# Nanobody designs against a TerB family tellurite resistance protein

The target is a TerB family tellurite resistance protein from Flavobacteriales.

Target sequence: MSNITEHWNREDLYVYTLLYCANADFDESIYEEAEIKAKYPTANYAQIHKTFDEDNDAVRAERILSVAKAHKMNKEDFEDLMDFIPTVIKADGHVSPEEEMMLHGLHELLNSL

Starting nanobody, numbered sequentially: QVQLVESGGGLVQAGGSLRLSCAASGFTSGIQFMHWYRQAPGKEREWVAAIMTFLGPTHYADSVKGRFTISRDNAKNTVYLQMNSLKPEDTAVYYCNVKIRLSISSRSSYWGQGTQVTVSS

The two are predicted to dock like this:
């Protein structure tokens, strides 16, 4: 557990962060997974998804910040991801209150970098 | 055993205030979102407010904005709803709700028993 993120690249972190946001009212469509894999082809999607499923929310938020700091990333390194997230989570054309809160919370979390 | 317990309801005159509590216990996964819903007699249950428990963002129904404030005490796994400037139309049973994602495709929803709020004119 303590070394599970040691070999992550930036795309692994972006996928993990996207799953954190999708943990709200995320659409179950298989096409969304295909879009994620196409956007981040060097990420180990299966391993990242497994790690995410095993983590609780406090661990998830801490993991995002710690990995970003280990890679010397700032908020600007997440701009493309932040633009991409809504395109994945909008399955029925509606953004749920949970999705709105998650995006706002993620924005504030990344501001702390 | 997973439990959500609401408390703090009662009878209050219009213009008054009440503070509701929702205590969560038995959850092994982290709780991301806690919600308040309400249901008046003969009406459908309506969403009132939500909080993202770890990061803090809140969201409110238009009918309660500026009058109700949701807050949290993560150490106690407890969420509060401070209700000010109460109106007779706020009369309802208020329910706490937690949604937990079990996997990318699977969710569970948990409800408390409800607490009655009655606002007299």
């Amino acid at each position: 557990m303590s070394n599970i993120t040691e070999h992550w690249n930036r795309e692994d972190l972006y996928v993990y962060t996207l799953l954190y946001c999708a943990n709200a009212d995320f659409d179950e469509s298989i096409y969304e997974e295909a879009e994620i894999k196409a956007k981040y082809p060097t990420a180990n999607y299966a391993q990242i998804h497994k790690t995410f499923d095993e983590d609780n929310d406090a661990v998830r938020a801490e993991r995002i910040l710690s990995v970003a700091k280990a890679h010397k990333m700032n908020k600007e390194d997440f701009e493309d991801l932040m633009d991409f997230i809504p395109t994945v989570i909008k399955a029925d054309g509606h953004v749920s209150p949970e999705e709105e809160m998650m995006l706002h919370g993620l924005h504030e979390l990344l501001n702390s970098l | 055993q997973v439990q959500l317990v609401e408390s703090g309801g009662g009878l209050v005159q219009a213009g008054g205030s009440l503070r509701l509590s929702c205590a969560a216990s038995g959850f092994t996964s982290g709780i991301q979102f806690m919600h308040w819903y309400r249901q008046a007699p003969g009406k459908e249950r309506e969403w009132v407010a939500a909080i993202m428990t770890f990061l803090g963002p809140t969201h409110y129904a238009d009918s309660v904005k500026g009058r109700f404030t949701i807050s949290r005490d993560n150490a106690k796994n407890t969420v509060y709803l401070q209700m000010n400037s109460l109106k007779p139309e706020d009369t309802a049973v208020y329910y706490c709700n937690v949604k937990i994602r079990l996997s990318i495709s699977s969710r569970s929803s948990y409800w408390g028993q409800g607490t009655q709020v009655t606002v007299s004119s």

All structures and binding effects here are computed and would need testing by experiment.

## The CDR loops and the target helices

The first design puts proline in place of the nanobody's Gly30, tryptophan in place of Thr58, glutamate in place of Arg101 and aspartate in place of Ser105. Predicted affinity is much lower. In the parent, Arg101 hydrogen-bonds to the backbone of target Ala22, and Ser105 lies against target Glu28. The variant has no reliable pose, but new negative charges plausibly suit this acidic surface poorly.

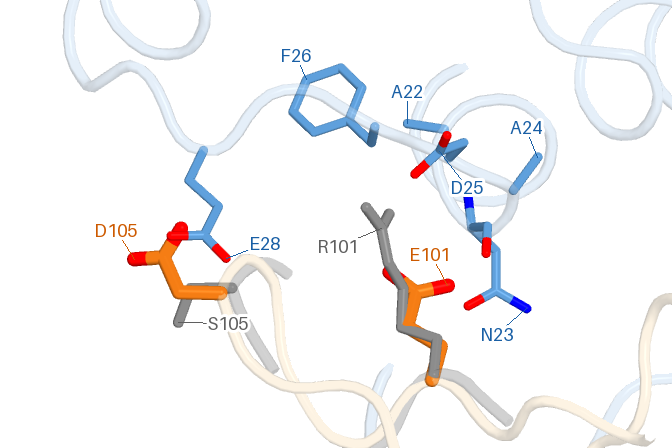
Glu101 and Asp105, overlaid on the parent's pose, near target Ala22, Phe26 and Glu28, with old side chains gray, new ones orange and target residues blue. Each close-up shows one of several predicted models, with close polar atoms joined by dashes; the text counts only contacts that most of the models share.

Threonine in place of Pro57, in CDR2, is expected to hurt. The proline rests on target Met101, His104 and Gly105, while the variant cannot be placed with confidence. Glycine leaves a flat spot on a helix, which a compact, rigid ring probably fits well.

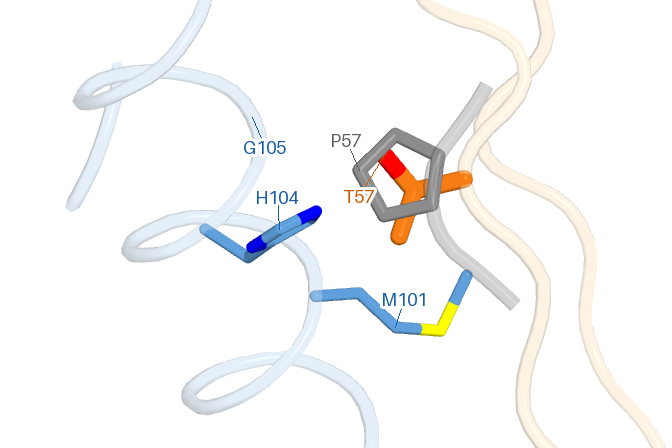
Threonine in place of Pro57, with target Met101, His104 and Gly105.

Next come tyrosine in place of Ile31, leucine in place of Phe33, lysine in place of Leu55 and leucine in place of Ile104. The calculation disfavors the set and leaves its pose uncertain. Phe33 normally covers target Ala24, Glu98, Met101 and Met102, and Leu55 meets target Tyr20 and Gly105. Shrinking one and charging the other could weaken this hydrophobic packing.

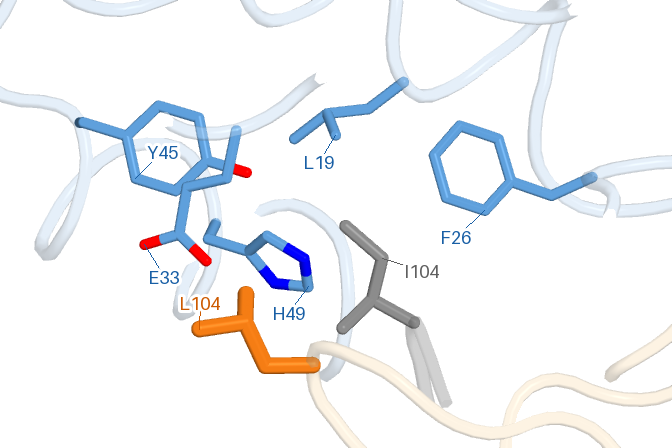
Leucine in place of Ile104, with target Leu19, Phe26 and His49.

With leucine in place of Ile31, tyrosine in place of Ile51, glycine in place of Phe54 and tyrosine in place of Ile104, the nanobody is a poorer predicted binder. Glycine removes the ring lying on target Ala58 and Ala61, and tyrosine adds bulk where Ile104 meets target Phe26 and His49. Without a dependable pose, the cause stays open.

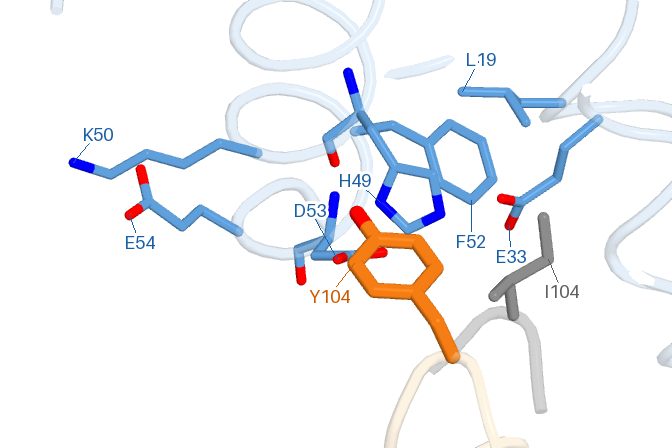
Tyrosine in place of Ile104, overlaid on the parent's pose, near target Leu19, His49 and Phe52.

Within CDR2, arginine in place of Ile51, isoleucine in place of Phe54 and valine in place of Leu55 lower predicted affinity. No convincing pose emerges. Ile51 only grazes target Met101 and may mainly support the loop, while valine may fall short of target Tyr20.

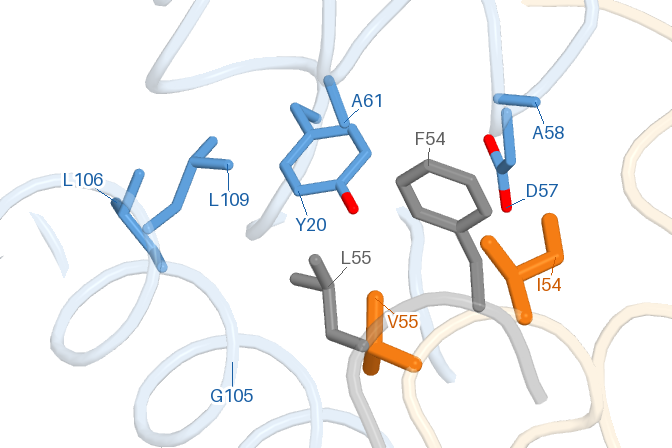
Ile54 and Val55, with target Tyr20, Ala58, Ala61 and Gly105.

## Around target Asp57, Glu98 and Met101

Lysine in place of Gln32, valine in place of Phe54 and tyrosine in place of Ser108 are favored by the calculation. In CDR1, Gln32's hydrogen bond to target Asp57 becomes a salt bridge, and the lysine also packs against target Asn23, Ala24 and Met102. Val54 touches target Asp57 and Ala58, giving up Ala61, while position 108 makes no lasting contact before or after. The charge pair is an attractive explanation, though it is not tested alone. This design becomes the parent.

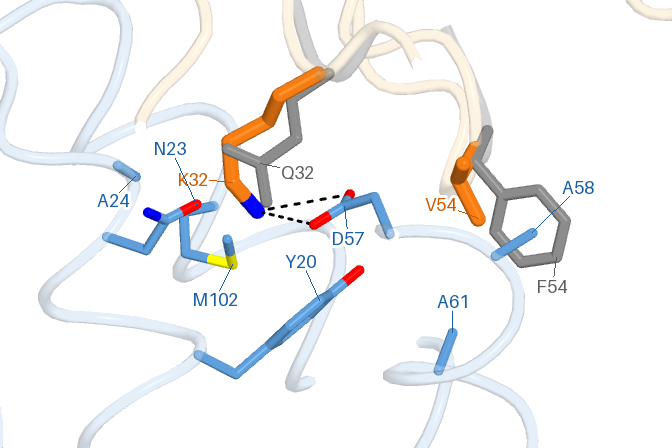
Lys32 and Val54, with target Asn23, Ala24, Asp57 and Ala58.

Leucine in place of Ala50, phenylalanine in place of Leu55 and serine in place of Tyr108 make a much poorer predicted binder. Ala50 already sits against target Met101, and Leu55 against target Tyr20, Gly105 and Leu109. Larger side chains may crowd these sites, although the variant gives no trustworthy pose to check.

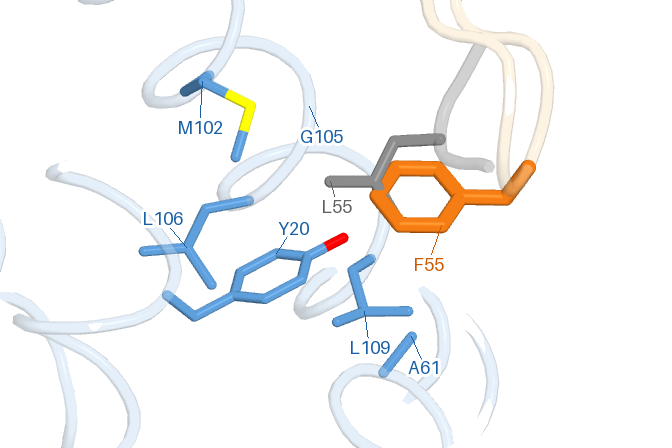
Phenylalanine in place of Leu55, with target Tyr20, Gly105 and Leu109.

Tryptophan in place of His35 is disfavored in this parent. The histidine both packs against and hydrogen-bonds to target Glu98. Tryptophan keeps the packing and reaches target Pro97 but loses the hydrogen bond, which here may be worth more than the added surface.

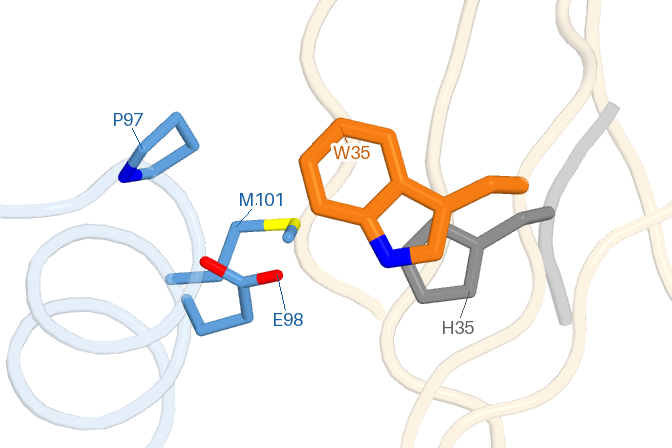
Tryptophan in place of His35, with target Pro97, Glu98 and Met101.

## CDR3 and the target's Phe26 loop

Lysine in place of Leu102 leaves predicted affinity essentially unchanged. Neither side chain holds a contact with the target, so the new charge apparently has no partner. The parent keeps its leucine.

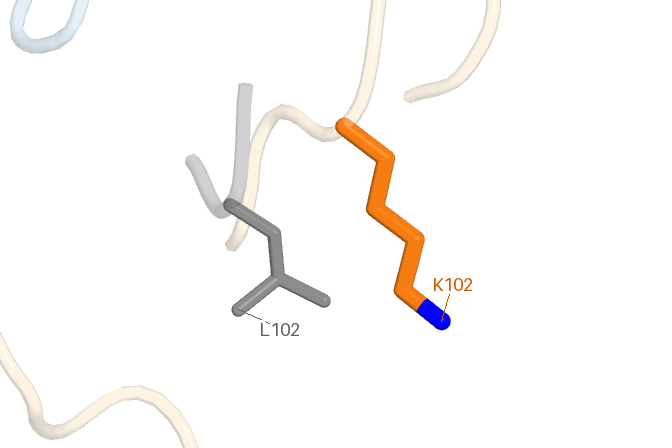
Lysine in place of Leu102, with the parent overlaid on the new pose and no target residue near enough to draw.

Serine in place of Phe33, threonine in place of Ile100 and threonine in place of Ile104 are expected to hurt badly. The isoleucines only brush target Phe26 and His49, respectively, whereas Phe33 packs against target Ala24, Glu98 and Met101. Losing that ring is the likeliest cause, but the pose is unresolved.

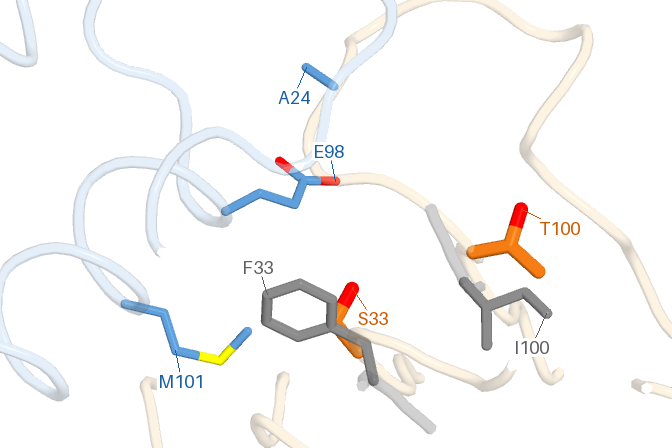
Ser33 and Thr100, with target Ala24, Glu98 and Met101.

Another design carries lysine in place of Ile51, leucine in place of Pro57 and glycine in place of Arg101. Its predicted affinity falls sharply, and no pose is well supported. It gives up the proline on the target's Met101 helix, along with an arginine that loosely skirts target Asp25, Phe26 and Glu28. Both loops may also become more flexible.

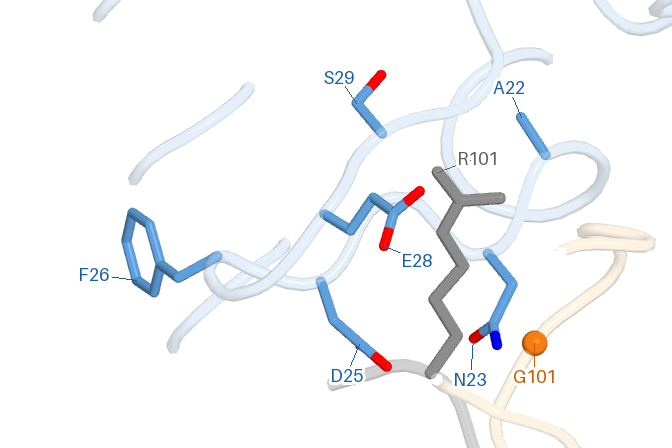
Glycine in place of Arg101, with target Asn23, Asp25, Phe26 and Glu28.

Alanine in place of Ile100, lysine in place of Leu102, phenylalanine in place of Ile104 and lysine in place of Arg107 give a better predicted binder. Where Ile104 merely skimmed target His49, Phe104 nestles among target Leu19, Ala22, Asn23, Tyr31, His49 and Phe52, a partly aromatic pocket suited to a phenyl ring. Lys107 turns the arginine's glancing contact into packing on target Phe26 and a hydrogen bond to its backbone. Ala100 and Lys102 have no stable partners, and Lys32 loses target Met102. Pocket filling probably contributes, though the mutations share the credit and all pass into the new parent.

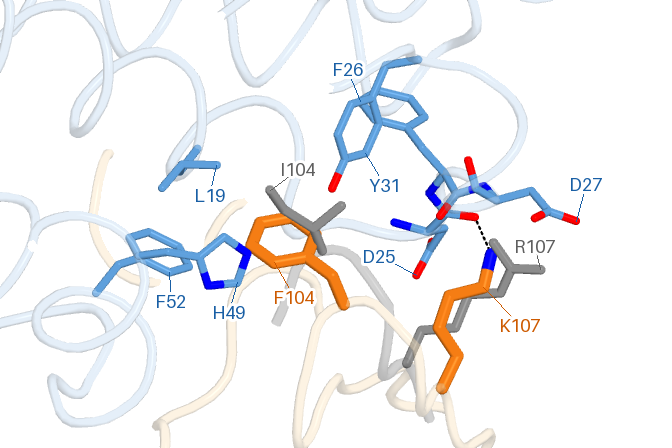
Phe104 and Lys107, with target Leu19, Phe26, Tyr31, His49 and Phe52.

## The Met101 helix and the His49 pocket

Glutamate in place of Phe33 is strongly disfavored by the calculation. The variant has no credible pose. This single mutation removes the ring from target Ala24 and Met101 and would bring a carboxylate close to target Glu98, so lost packing and repulsion may both contribute.

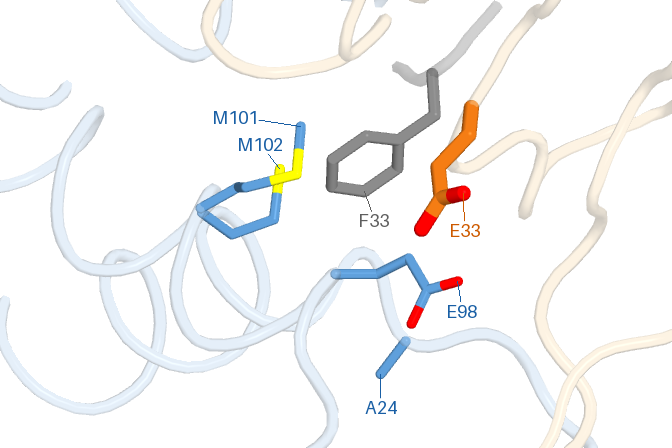
Glutamate in place of Phe33, with target Ala24, Glu98, Met101 and Met102.

Asparagine in place of Leu55, serine in place of Arg101 and tryptophan in place of Phe104 yield far lower predicted affinity. The pose is again doubtful. Asparagine is polar for the patch at target Tyr20 and Leu109, serine is short for reaching target Asn23 and Phe26, and tryptophan may overfill the pocket. Any of these could be responsible.

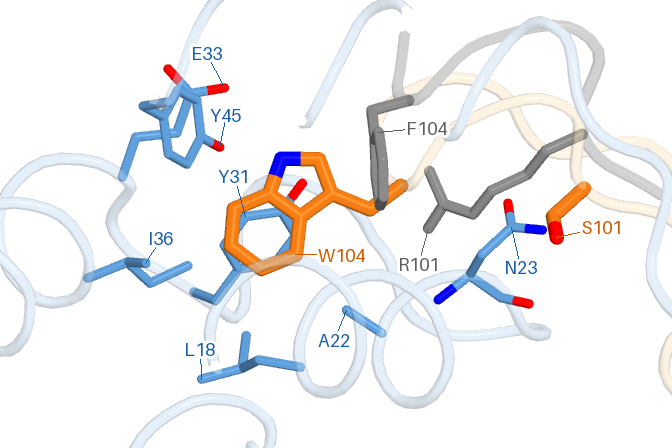
Trp104 and Ser101, overlaid on the parent's pose, near target Ala22, Asn23 and Tyr31.

Phenylalanine in place of Val54, isoleucine in place of Pro57 and leucine in place of Phe104 are expected to hurt considerably. Phe54 regains target Ala61 but leaves Asp57, and Ile57 keeps the proline's partners. Leu104, however, has no steady hold on the pocket. Leu55 also loses target Tyr20 and Leu109, and Lys32 stops packing against target Asp57. Gains elsewhere, including a hydrogen bond from His59 to target Glu100, apparently cannot compensate.

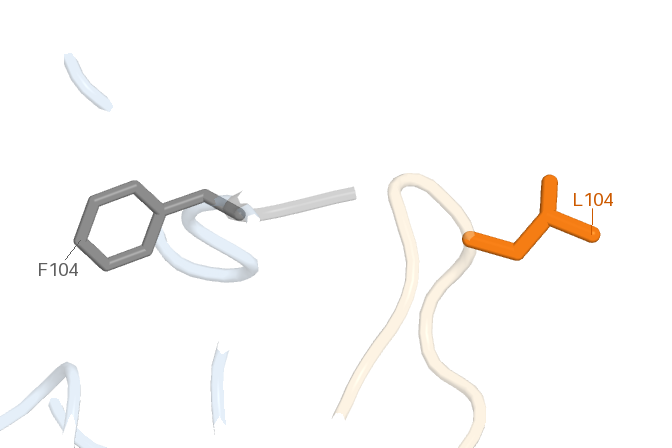
Leucine in place of Phe104, with the parent overlaid on the new pose and no target residue near enough to draw.

Tryptophan in place of His35, now in the parent with the altered CDR3, raises predicted affinity and is kept. It again packs against target Pro97 and Glu98, but this parent's histidine only packed against Glu98, so there is no hydrogen bond to forfeit. That may explain the reversal. Elsewhere, Lys102 gains packing and a hydrogen bond to the backbone of target Glu54, and Ser103 meets target Asp53. Some packing is lost, between Lys32 and target Asp57, Val54 and target Ala58, and Leu55 and target Leu109.

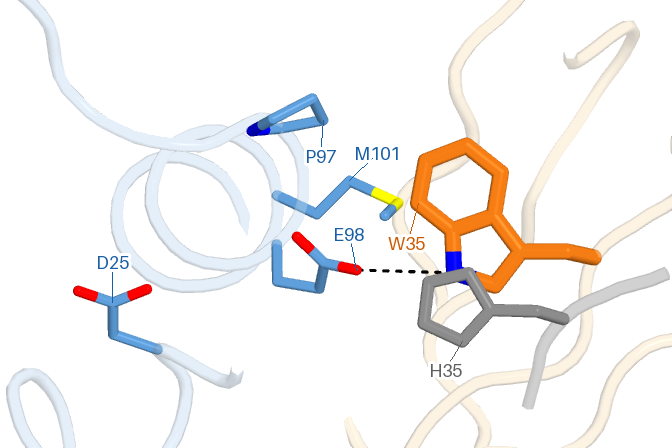
Tryptophan in place of His35, with target Asp25, Pro97, Glu98 and Met101.

## The interface as a whole

This last design is the best of the run and a far better predicted binder than the start, with a moderately confident interface. It carries Lys32, Trp35, Val54, Ala100, Lys102, Phe104, Lys107 and Tyr108.

Final sequence: QVQLVESGGGLVQAGGSLRLSCAASGFTSGIKFMWWYRQAPGKEREWVAAIMTVLGPTHYADSVKGRFTISRDNAKNTVYLQMNSLKPEDTAVYYCNVKARKSFSSKYSYWGQGTQVTVSS

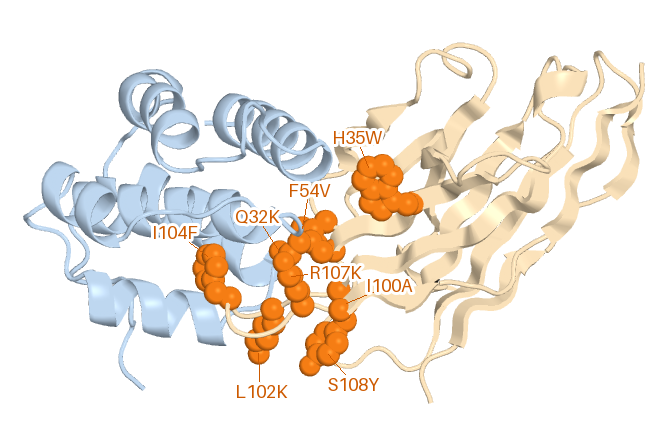
The final complex, with the target pale blue, the nanobody pale orange and side chains that differ from the start as orange spheres.

The predictions favor hydrophobic packing around the target's Met101 helix: an aromatic ring at nanobody position 33, a small residue at 50, methionine at 52, leucine at 55 and proline at 57. In CDR3 they favor phenylalanine at 104, in the pocket lined by target Leu19, Tyr31, His49 and Phe52. Positions 33 and 57 have support from single mutations, while the others rest on combined changes or modelled contacts.

Around this packing, the calculation prefers basic side chains. Nanobody Lys32 and Lys99 pair with target Asp57 and Glu98, although Lys32 also lies near the like-charged target Arg60. Arg101 and Lys107 hydrogen-bond to the backbone in and beside the target's Phe26 loop. Tryptophan at 35 is favored only in the later parent, where it displaces no hydrogen bond.

The predictions argue against acidic residues facing the target's carboxylates, smaller or polar replacements for Phe33, extra bulk at 50 and 55, and giving up Pro57, Arg101 or Phe104.